Side-chain substitutions in a nanobody designed against an HTH merR-type protein

The target was an HTH merR-type domain-containing protein from Bacillota.

Target sequence: MTISEVSTKFDLSQDTLRYYERIGLIPPVNRNKNGIREYTEEDCKWVDFIKCMRQSAGLPVEVLIEYVGLFQQGGPED

Starting nanobody (the binder), numbered sequentially along the chain: QVQLVESGGGLVQPGGSLRLSCAASGFTSSDYIIYWVRQAPGKGPEWLSHMSISGRTAKYTDSVKGRFTISRDNAKNTLYLQMNSLKPDDTAVYYCVALSAYTPPDHYWGQGTQVTVSS

Predicted starting complex, target first:
């Protein structure tokens, strides 16, 4: 899916989606040969998850960055 | 079946104390990072506290620092939130939210336990 399609599907602005990637709330999104973001099904699950945790659980950005960062380091640790 | 069950809520006077429990079943609670969240009537949800997966560190929102303490009992597969010096503003439904430490974005919610702080 393109960033525009993801933005419509999850009701998040394209700027919000770029911000989430930039600060590490979602894992890096792959680009195609033309340099355009290609969101996978897994990427969309992450977008939906972060939206839910922000809006329904009230978790701060900093708390969620800590959580997401554990998986980019190969597992949980203090 | 994975479940989280909160308990220990109730009615307490200002300045009182309660201990909330978050009992996990169908999974080992140390495989999850468990967050305490509350929602007061007419307000958005508010993160309160969580503990690192190892249990070595705990973090708190500013409004509860020094009054609330998170702890874990691995033998009982349960997290606790000790709440002291309770204020009317602490009136809310309290939830635990478990985020998988190994299979993101798997997450589970409890049903909540009501805490009412009133004279």
């Amino acid at each position: 899916m393109t960033i525009s399609e993801v933005s419509t599907k999850f009701d998040l602005s394209q700027d919000t989606l770029r911000y989430y990637e930039r600060i590490g709330l979602i894992p890096p999104v792959n680009r195609n040969k033309n340099g355009i973001r290609e969101y996978t099904e897994e990427d969309c699950k992450w977008v939906d998850f972060i939206k839910c945790m922000r809006q329904s659980a009230g978790l701060p950005v900093e708390v969620l960055i800590e959580y997401v960062g554990l998986f980019q380091q190969g597992g949980p640790e203090d | 079946q994975v479940q989280l069950v909160e308990s220990g809520g109730g009615l307490v006077q200002p300045g009182g104390s309660l201990r909330l429990s978050c009992a996990a079943s169908g999974f080992t609670s140390s495989d999850y990072i468990i967050y305490w969240v509350r929602q007061a009537p007419g307000k958005g949800p508010e993160w309160l506290s969580h503990m690192s997966i190892s249990g070595r560190t705990a973090k708190y929102t500013d409004s509860v620092k020094g009054r609330f303490t998170i702890s874990r009992d691995n033998a009982k597969n349960t997290l606790y939130l000790q709440m002291n010096s309770l204020k009317p503003d602490d009136t809310a439904v309290y939830y635990c939210v478990a985020l998988s430490a190994y299979t993101p974005p798997d997450h589970y919610w409890g049903q909540g336990t009501q805490v009412t702080v009133s004279s």

All structures and effects on binding described here were inferred from computer predictions, not measured.

The first mutant carried A101V in the binder's CDR3, where Ala101 rested against the target's Pro76. Binding to the target was predicted to be essentially unaffected. The valine left Pro76 and only grazed the target's Tyr67 and Phe71, while the binder's Ile33 gained contact with the target's Leu70 and its Pro104 lost contact with Tyr67. These exchanges may have roughly cancelled. The starting sequence remained the working design.

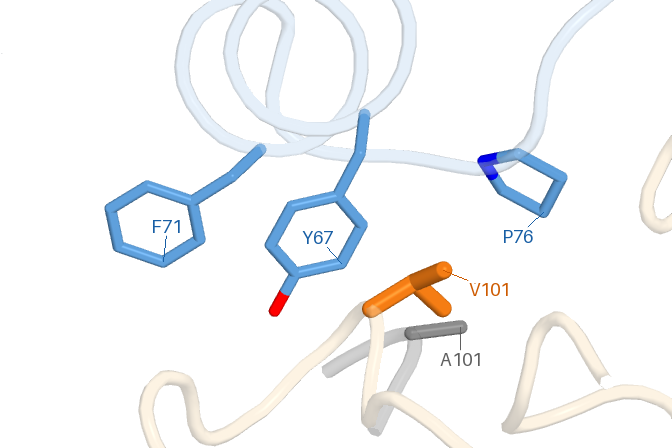
A101V beside the target's Tyr67, Phe71 and Pro76, with the old side chain in gray, the new one in orange and target residues in blue. In every panel, a dashed line is a polar contact in that particular model; some don't hold up in repeat predictions, and the text doesn't count them.

Also in CDR3, H107Y replaced a histidine that lay against the target's Phe49 and Met53. On the matter of this substitution, predicted binding hardly changed. The tyrosine kept those partners and reached the target's Cys52, and the binder's Val97 came against Met53. Either ring seemed able to cover this nonpolar patch, and the working design kept histidine.

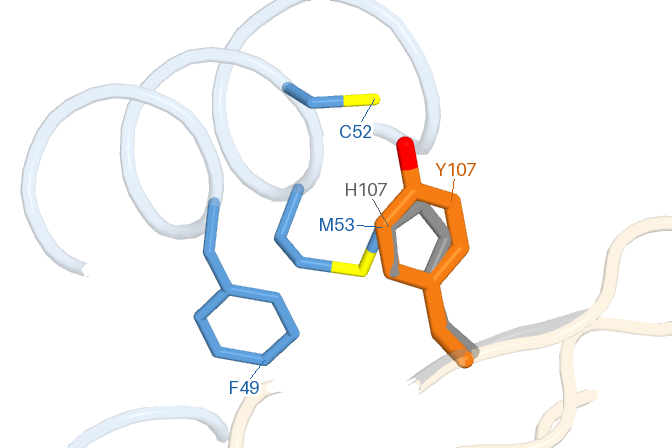
H107Y with the target's Phe49, Cys52 and Met53.

In CDR2, S54T altered a serine that formed a hydrogen bond with Asp78, at the end of the target chain. For predicted binding, S54T was inconsequential and was not retained. Threonine also has a hydroxyl, but it made no lasting contact, and the binder's Pro104 lost the target's Tyr67. The hydrogen bond was probably worth little, as is common for exposed bonds that compete with water.

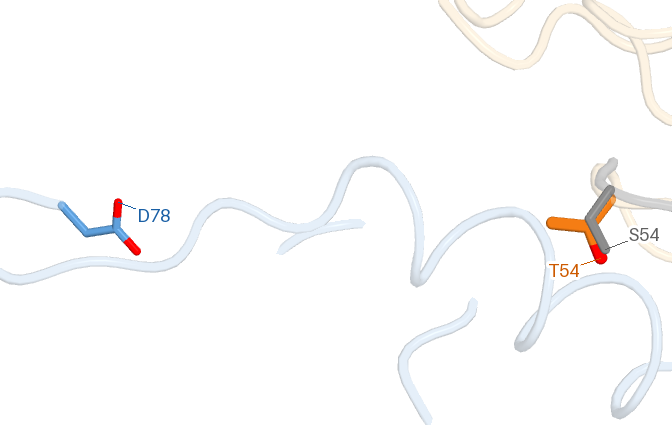
S54T with the target's Asp78.

Next, S54K and S100P were examined together. The binder's Ser54 bonded to the target's Asp78, and the backbone of Ser100, in CDR3, formed a hydrogen bond with the target's Tyr67. Predicted binding was enhanced, and this mutant became the working design. Lys54 only brushed Asp78, while Pro100 preserved the backbone bond. The binder's Pro105 gained the target's Trp46, and its Pro104 withdrew from Trp46, Tyr67 and Phe71. Proline restricts the backbone and may have steadied CDR3, and lysine may have suited the acidic end of the target, but neither could be credited alone.

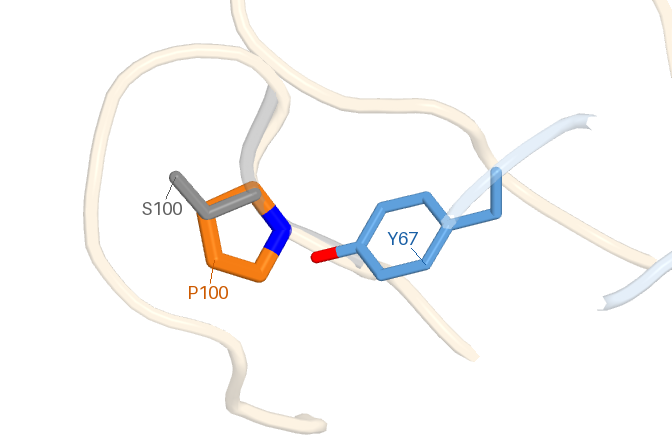
S100P with the target's Tyr67.

Y35R changed the CDR1 tyrosine that sat against the target's Leu59 and Val63. With this substitution, predicted binding suffered severely, and the mutant was discarded. The model could not place the binder reliably, so there were no new contacts to interpret. A likely cause was the exchange of an aromatic ring for a charged side chain next to hydrocarbon groups, which cannot replace the water a charge gives up on burial.

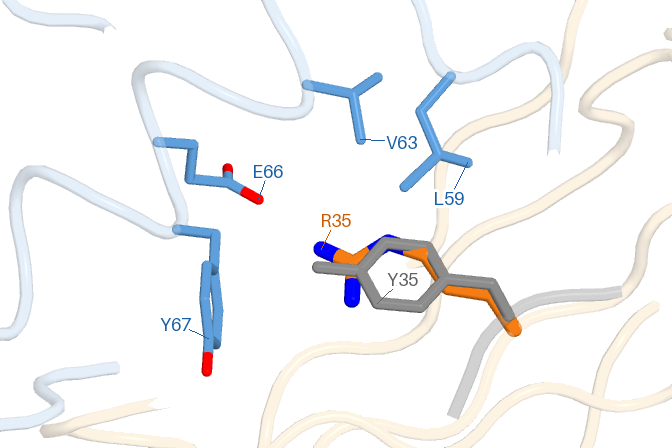
Y35R, laid onto the earlier design's pose, with the target's Leu59, Val63, Glu66 and Tyr67.

Y35I put a branched hydrocarbon in place of the same tyrosine, beside the target's Leu59 and Val63. For predicted binding, it was very harmful, and Tyr35 stayed. Isoleucine held Leu59 but not Val63, and the binder's Leu99 and Pro45 lost the target's Met53 and Gly58, respectively. New contacts from the binder's Asp31, Ile33 and Ser52 did not compensate. Being nonpolar was apparently not enough here, and the reach and flat shape of tyrosine probably mattered.

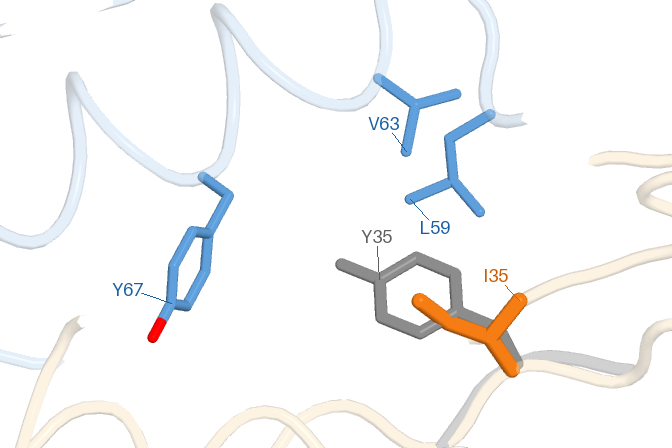
Y35I with the target's Leu59, Val63 and Tyr67.

The following mutant combined Y35R with L99V. The binder's Tyr35 covered the target's Leu59 and Val63, and Leu99, in CDR3, nestled against the target's Phe49, Met53 and Tyr67. Computed binding was greatly diminished, and neither substitution was kept. No dependable arrangement of the complex emerged. Since Y35R had done the same by itself, the result did not reveal whether valine was tolerated at position 99.

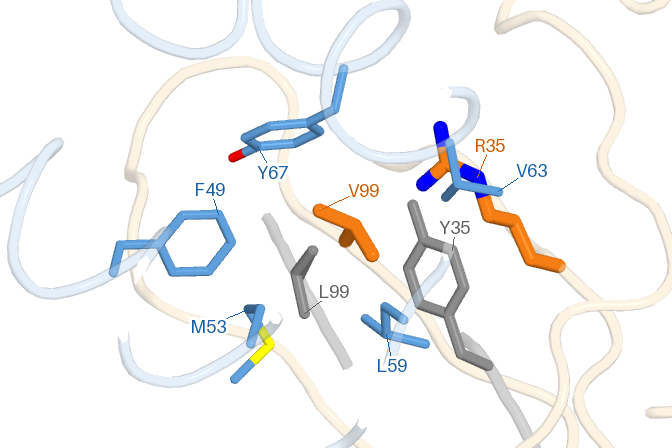
L99V and Y35R with the target's Phe49, Met53, Leu59, Val63 and Tyr67.

H50M was then paired with L99Y. In CDR2, His50 touched the target's Val63 and formed a hydrogen bond with its Glu66, while the binder's Leu99 met the target's Phe49, Met53 and Tyr67. On the matter of this pair, predicted binding fell sharply, and the working design stood. The binder's placement was again uncertain. Methionine could not reproduce histidine's hydrogen bond, and tyrosine may have crowded the space leucine filled, so either or both could have been responsible.

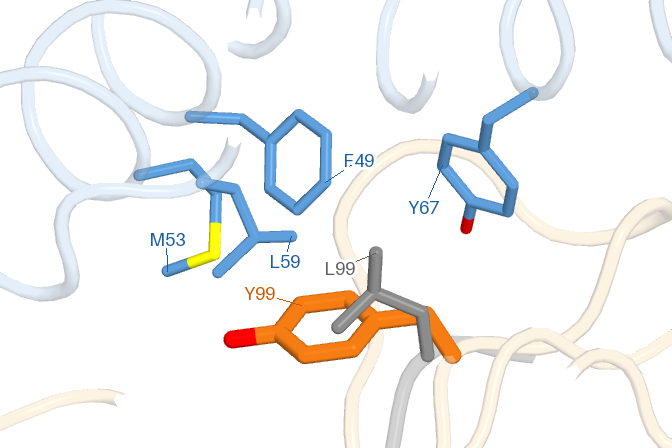
L99Y with the target's Phe49, Met53, Leu59 and Tyr67.

A101I returned to the CDR3 alanine that lay on the target's Pro76. For modelled binding it made little difference, and alanine was retained. Isoleucine stayed on Pro76, while the binder's Tyr102 and Pro105 picked up the target's Gly75 and Lys45, respectively. As with valine, the added hydrocarbon brought no benefit, which suggested that there was no snug pocket here to fill.

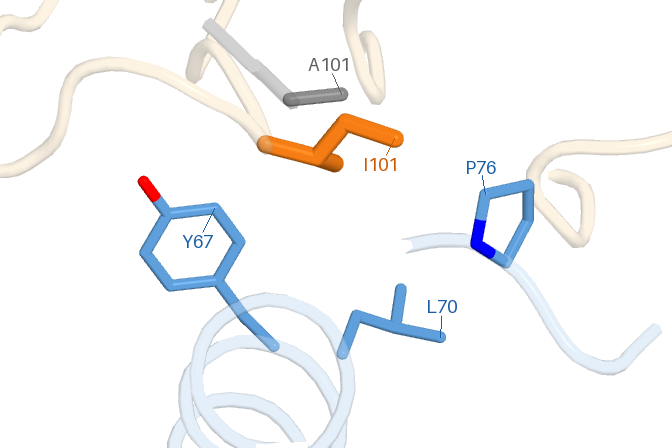
A101I with the target's Tyr67, Leu70 and Pro76.

L99G removed the binder side chain that lay among the target's Phe49, Met53 and Tyr67. Binding to the target was predicted to be much weaker, and leucine stayed. The model found no trustworthy placement for this mutant. Glycine would leave a gap among large nonpolar groups and also loosen the backbone. Because this substitution was made alone, it showed that the predicted interface depended on position 99.

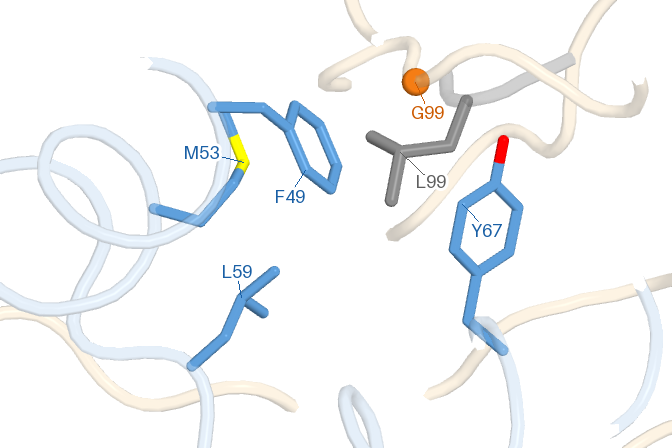
L99G with the target's Phe49, Met53, Leu59 and Tyr67.

Another mutant joined I33P in CDR1 to S52D in CDR2. In the working design, Ile33 only skimmed the target's Tyr67 and Leu70, and Ser52 had no persistent partner. With this pair, predicted binding suffered, and both were dropped. Pro33 settled onto Tyr67 and Leu70, and Asp52 lightly touched the target's Glu66. The binder's Ile53 also reached Leu70, and its Thr103 reached the target's Phe71. Repulsion between aspartate and Glu66, or backbone strain from proline, may have outweighed the extra packing, but the two effects could not be separated.

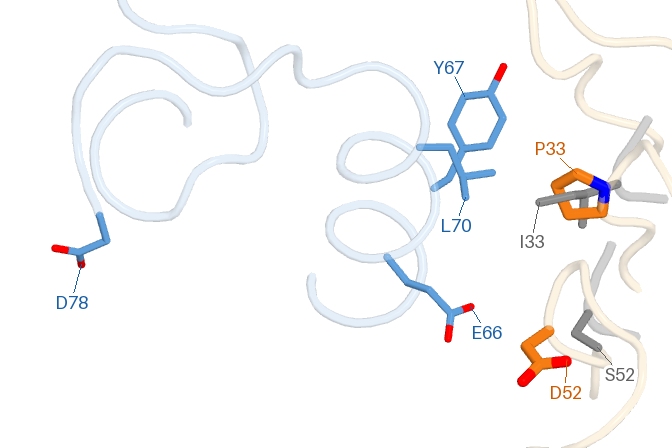
I33P and S52D with the target's Glu66, Tyr67, Leu70 and Asp78.

K54A came with P105Y. The binder's Lys54 brushed the target's Asp78, and Pro105, in CDR3, leaned on the target's Trp46 and Phe49. For predicted binding, the pair was inconsequential and was not carried forward. Ala54 had no stable contact. Tyr105 gave up Phe49 but lay against the target's Glu42, Lys45 and Trp46, with hydrogen bonds to Glu42 and Trp46, and the binder's Pro104 regained Trp46 and Phe71. Gains and losses may have balanced, or both substitutions may have been neutral.

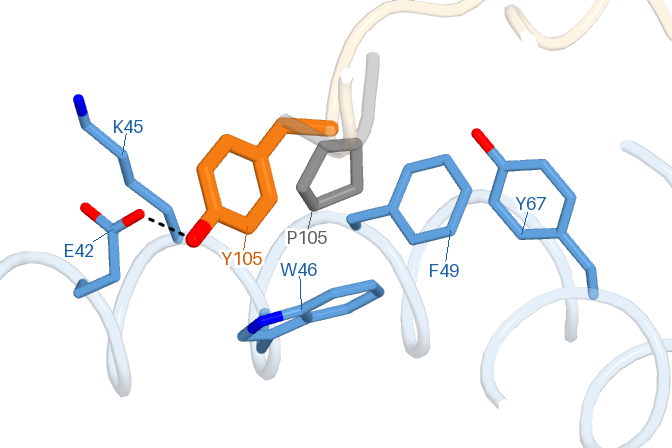
P105Y with the target's Glu42, Lys45, Trp46, Phe49 and Tyr67.

L99P was examined next, again replacing the binder's leucine against the target's Phe49, Met53 and Tyr67. Predicted binding was diminished, though less than with glycine, and the substitution was rejected. Proline kept Phe49 and Tyr67 but lost Met53, which the binder's Val97 now touched. The order of leucine, then proline, then glycine was consistent with a site that needed enough hydrocarbon to fill it, although backbone effects could also have contributed.

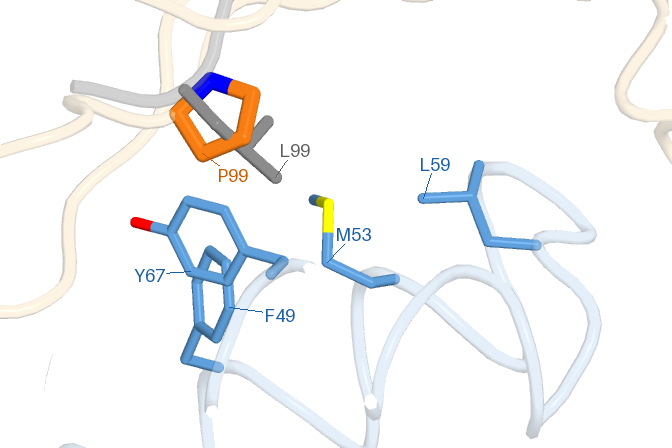
L99P with the target's Phe49, Met53, Leu59 and Tyr67.

Y35W placed a larger ring where the binder's Tyr35 met the target's Leu59 and Val63. On the matter of Y35W, predicted binding dropped steeply, and tyrosine remained. Tryptophan kept those partners and extended to the target's Phe49, Met53, Leu64 and Tyr67. However, the binder's Leu99 lost Met53, its Pro100 lost the backbone bond to Tyr67, and its Pro45 lost the target's Gly58. The bulky ring probably displaced useful neighbors, which new contacts elsewhere did not make up for. Together with arginine and isoleucine, it pointed to a site closely matched to tyrosine.

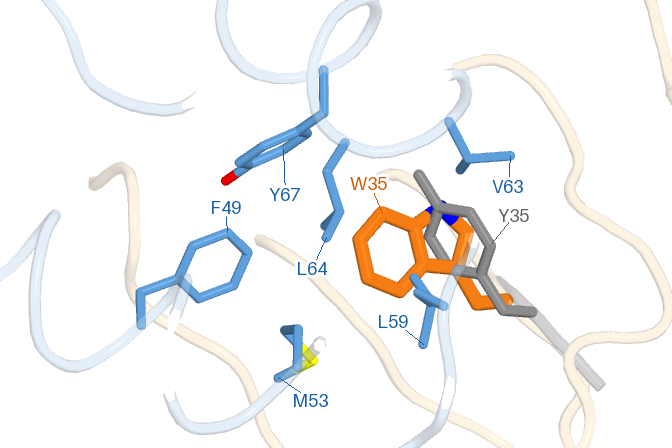
Y35W with the target's Phe49, Met53, Leu59, Val63, Leu64 and Tyr67.

T103F replaced a CDR3 threonine that made only glancing contact with the target's Phe71. For predicted binding, T103F was beneficial, and this mutant became the working design. The phenylalanine lay against the target's Glu42, Lys45 and Trp46. The binder's Pro105 gained the target's Tyr67, and its framework Trp47 formed a backbone-to-backbone hydrogen bond with the target's Gly58. Meanwhile the binder's Pro45 lost the target's Ser56 and Gly58, and its His107 lost Phe49. The ring probably helped by covering Trp46 and the hydrocarbon stems of the charged residues, from a position that had contributed little.

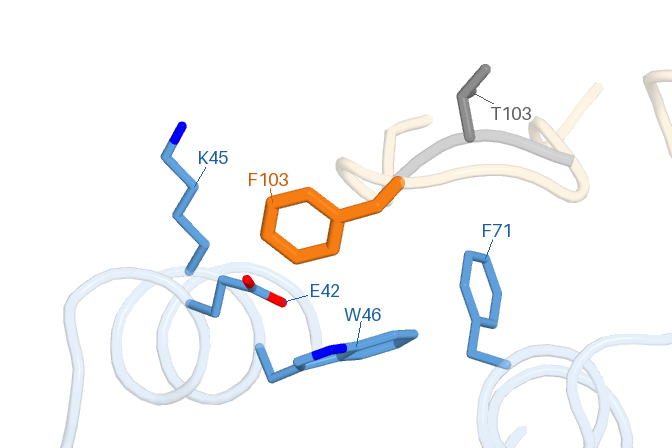
T103F with the target's Glu42, Lys45, Trp46 and Phe71.

A101M was then examined in CDR3, where Ala101 now only grazed the target's Phe71. Binding to the target was predicted to be diminished, so alanine was kept. Methionine lay on the target's Leu70, as did the binder's Ile53, and these added contacts did not explain the decline. Valine and isoleucine had been tolerated in earlier working designs, so the cause might have been methionine's length and flexibility, or the changed surroundings after T103F.

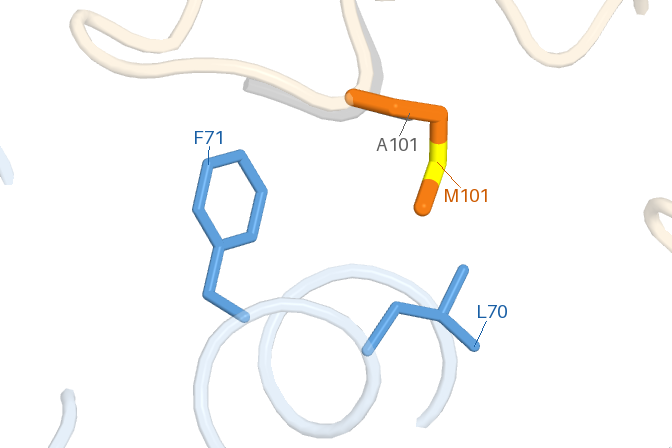
A101M with the target's Leu70 and Phe71.

The best design overall carried S54K, S100P and T103F. Its modelled interface was confident, and its predicted binding was far better than that of the starting nanobody.

Final sequence: QVQLVESGGGLVQPGGSLRLSCAASGFTSSDYIIYWVRQAPGKGPEWLSHMSIKGRTAKYTDSVKGRFTISRDNAKNTLYLQMNSLKPDDTAVYYCVALPAYFPPDHYWGQGTQVTVSS

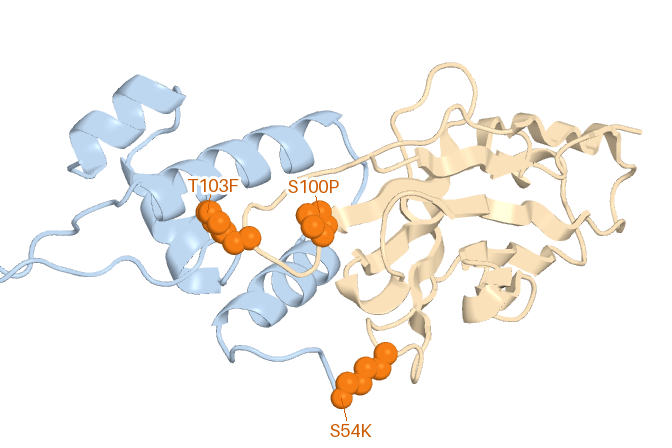
The whole final complex, with the target in pale blue, the binder in pale orange and side chains that differ from the start as orange spheres.

Overall, the predictions favored a closely fitted nonpolar core. They called for tyrosine at binder position 35, against the target's Leu59 and Val63, and leucine at position 99, against its Phe49, Met53 and Tyr67. At the edge, they favored phenylalanine at position 103, over the target's Glu42, Lys45 and Trp46. Pro100, whose backbone bonded to the target's Tyr67, was favored together with Lys54, although position 54 otherwise appeared permissive. Position 107 accepted histidine or tyrosine, and alanine sufficed at 101.

Around this core, the binder's Trp47 lay on the target's Leu59, Pro60 and Val63, while its His50 and Lys59 met the target's Glu66 through a hydrogen bond and a salt bridge. These contacts persisted, but none of these binder residues was tested alone.

The predictions argued against a charged, smaller or bulkier replacement for the binder's Tyr35, against glycine or proline at 99, and against methionine at 101. The pairs H50M with L99Y and I33P with S52D were also disfavored. Extra contacts alone did not ensure better predicted binding, and the clearest single gain came from placing an aromatic ring on underused target surface while leaving the binder's core residues unchanged.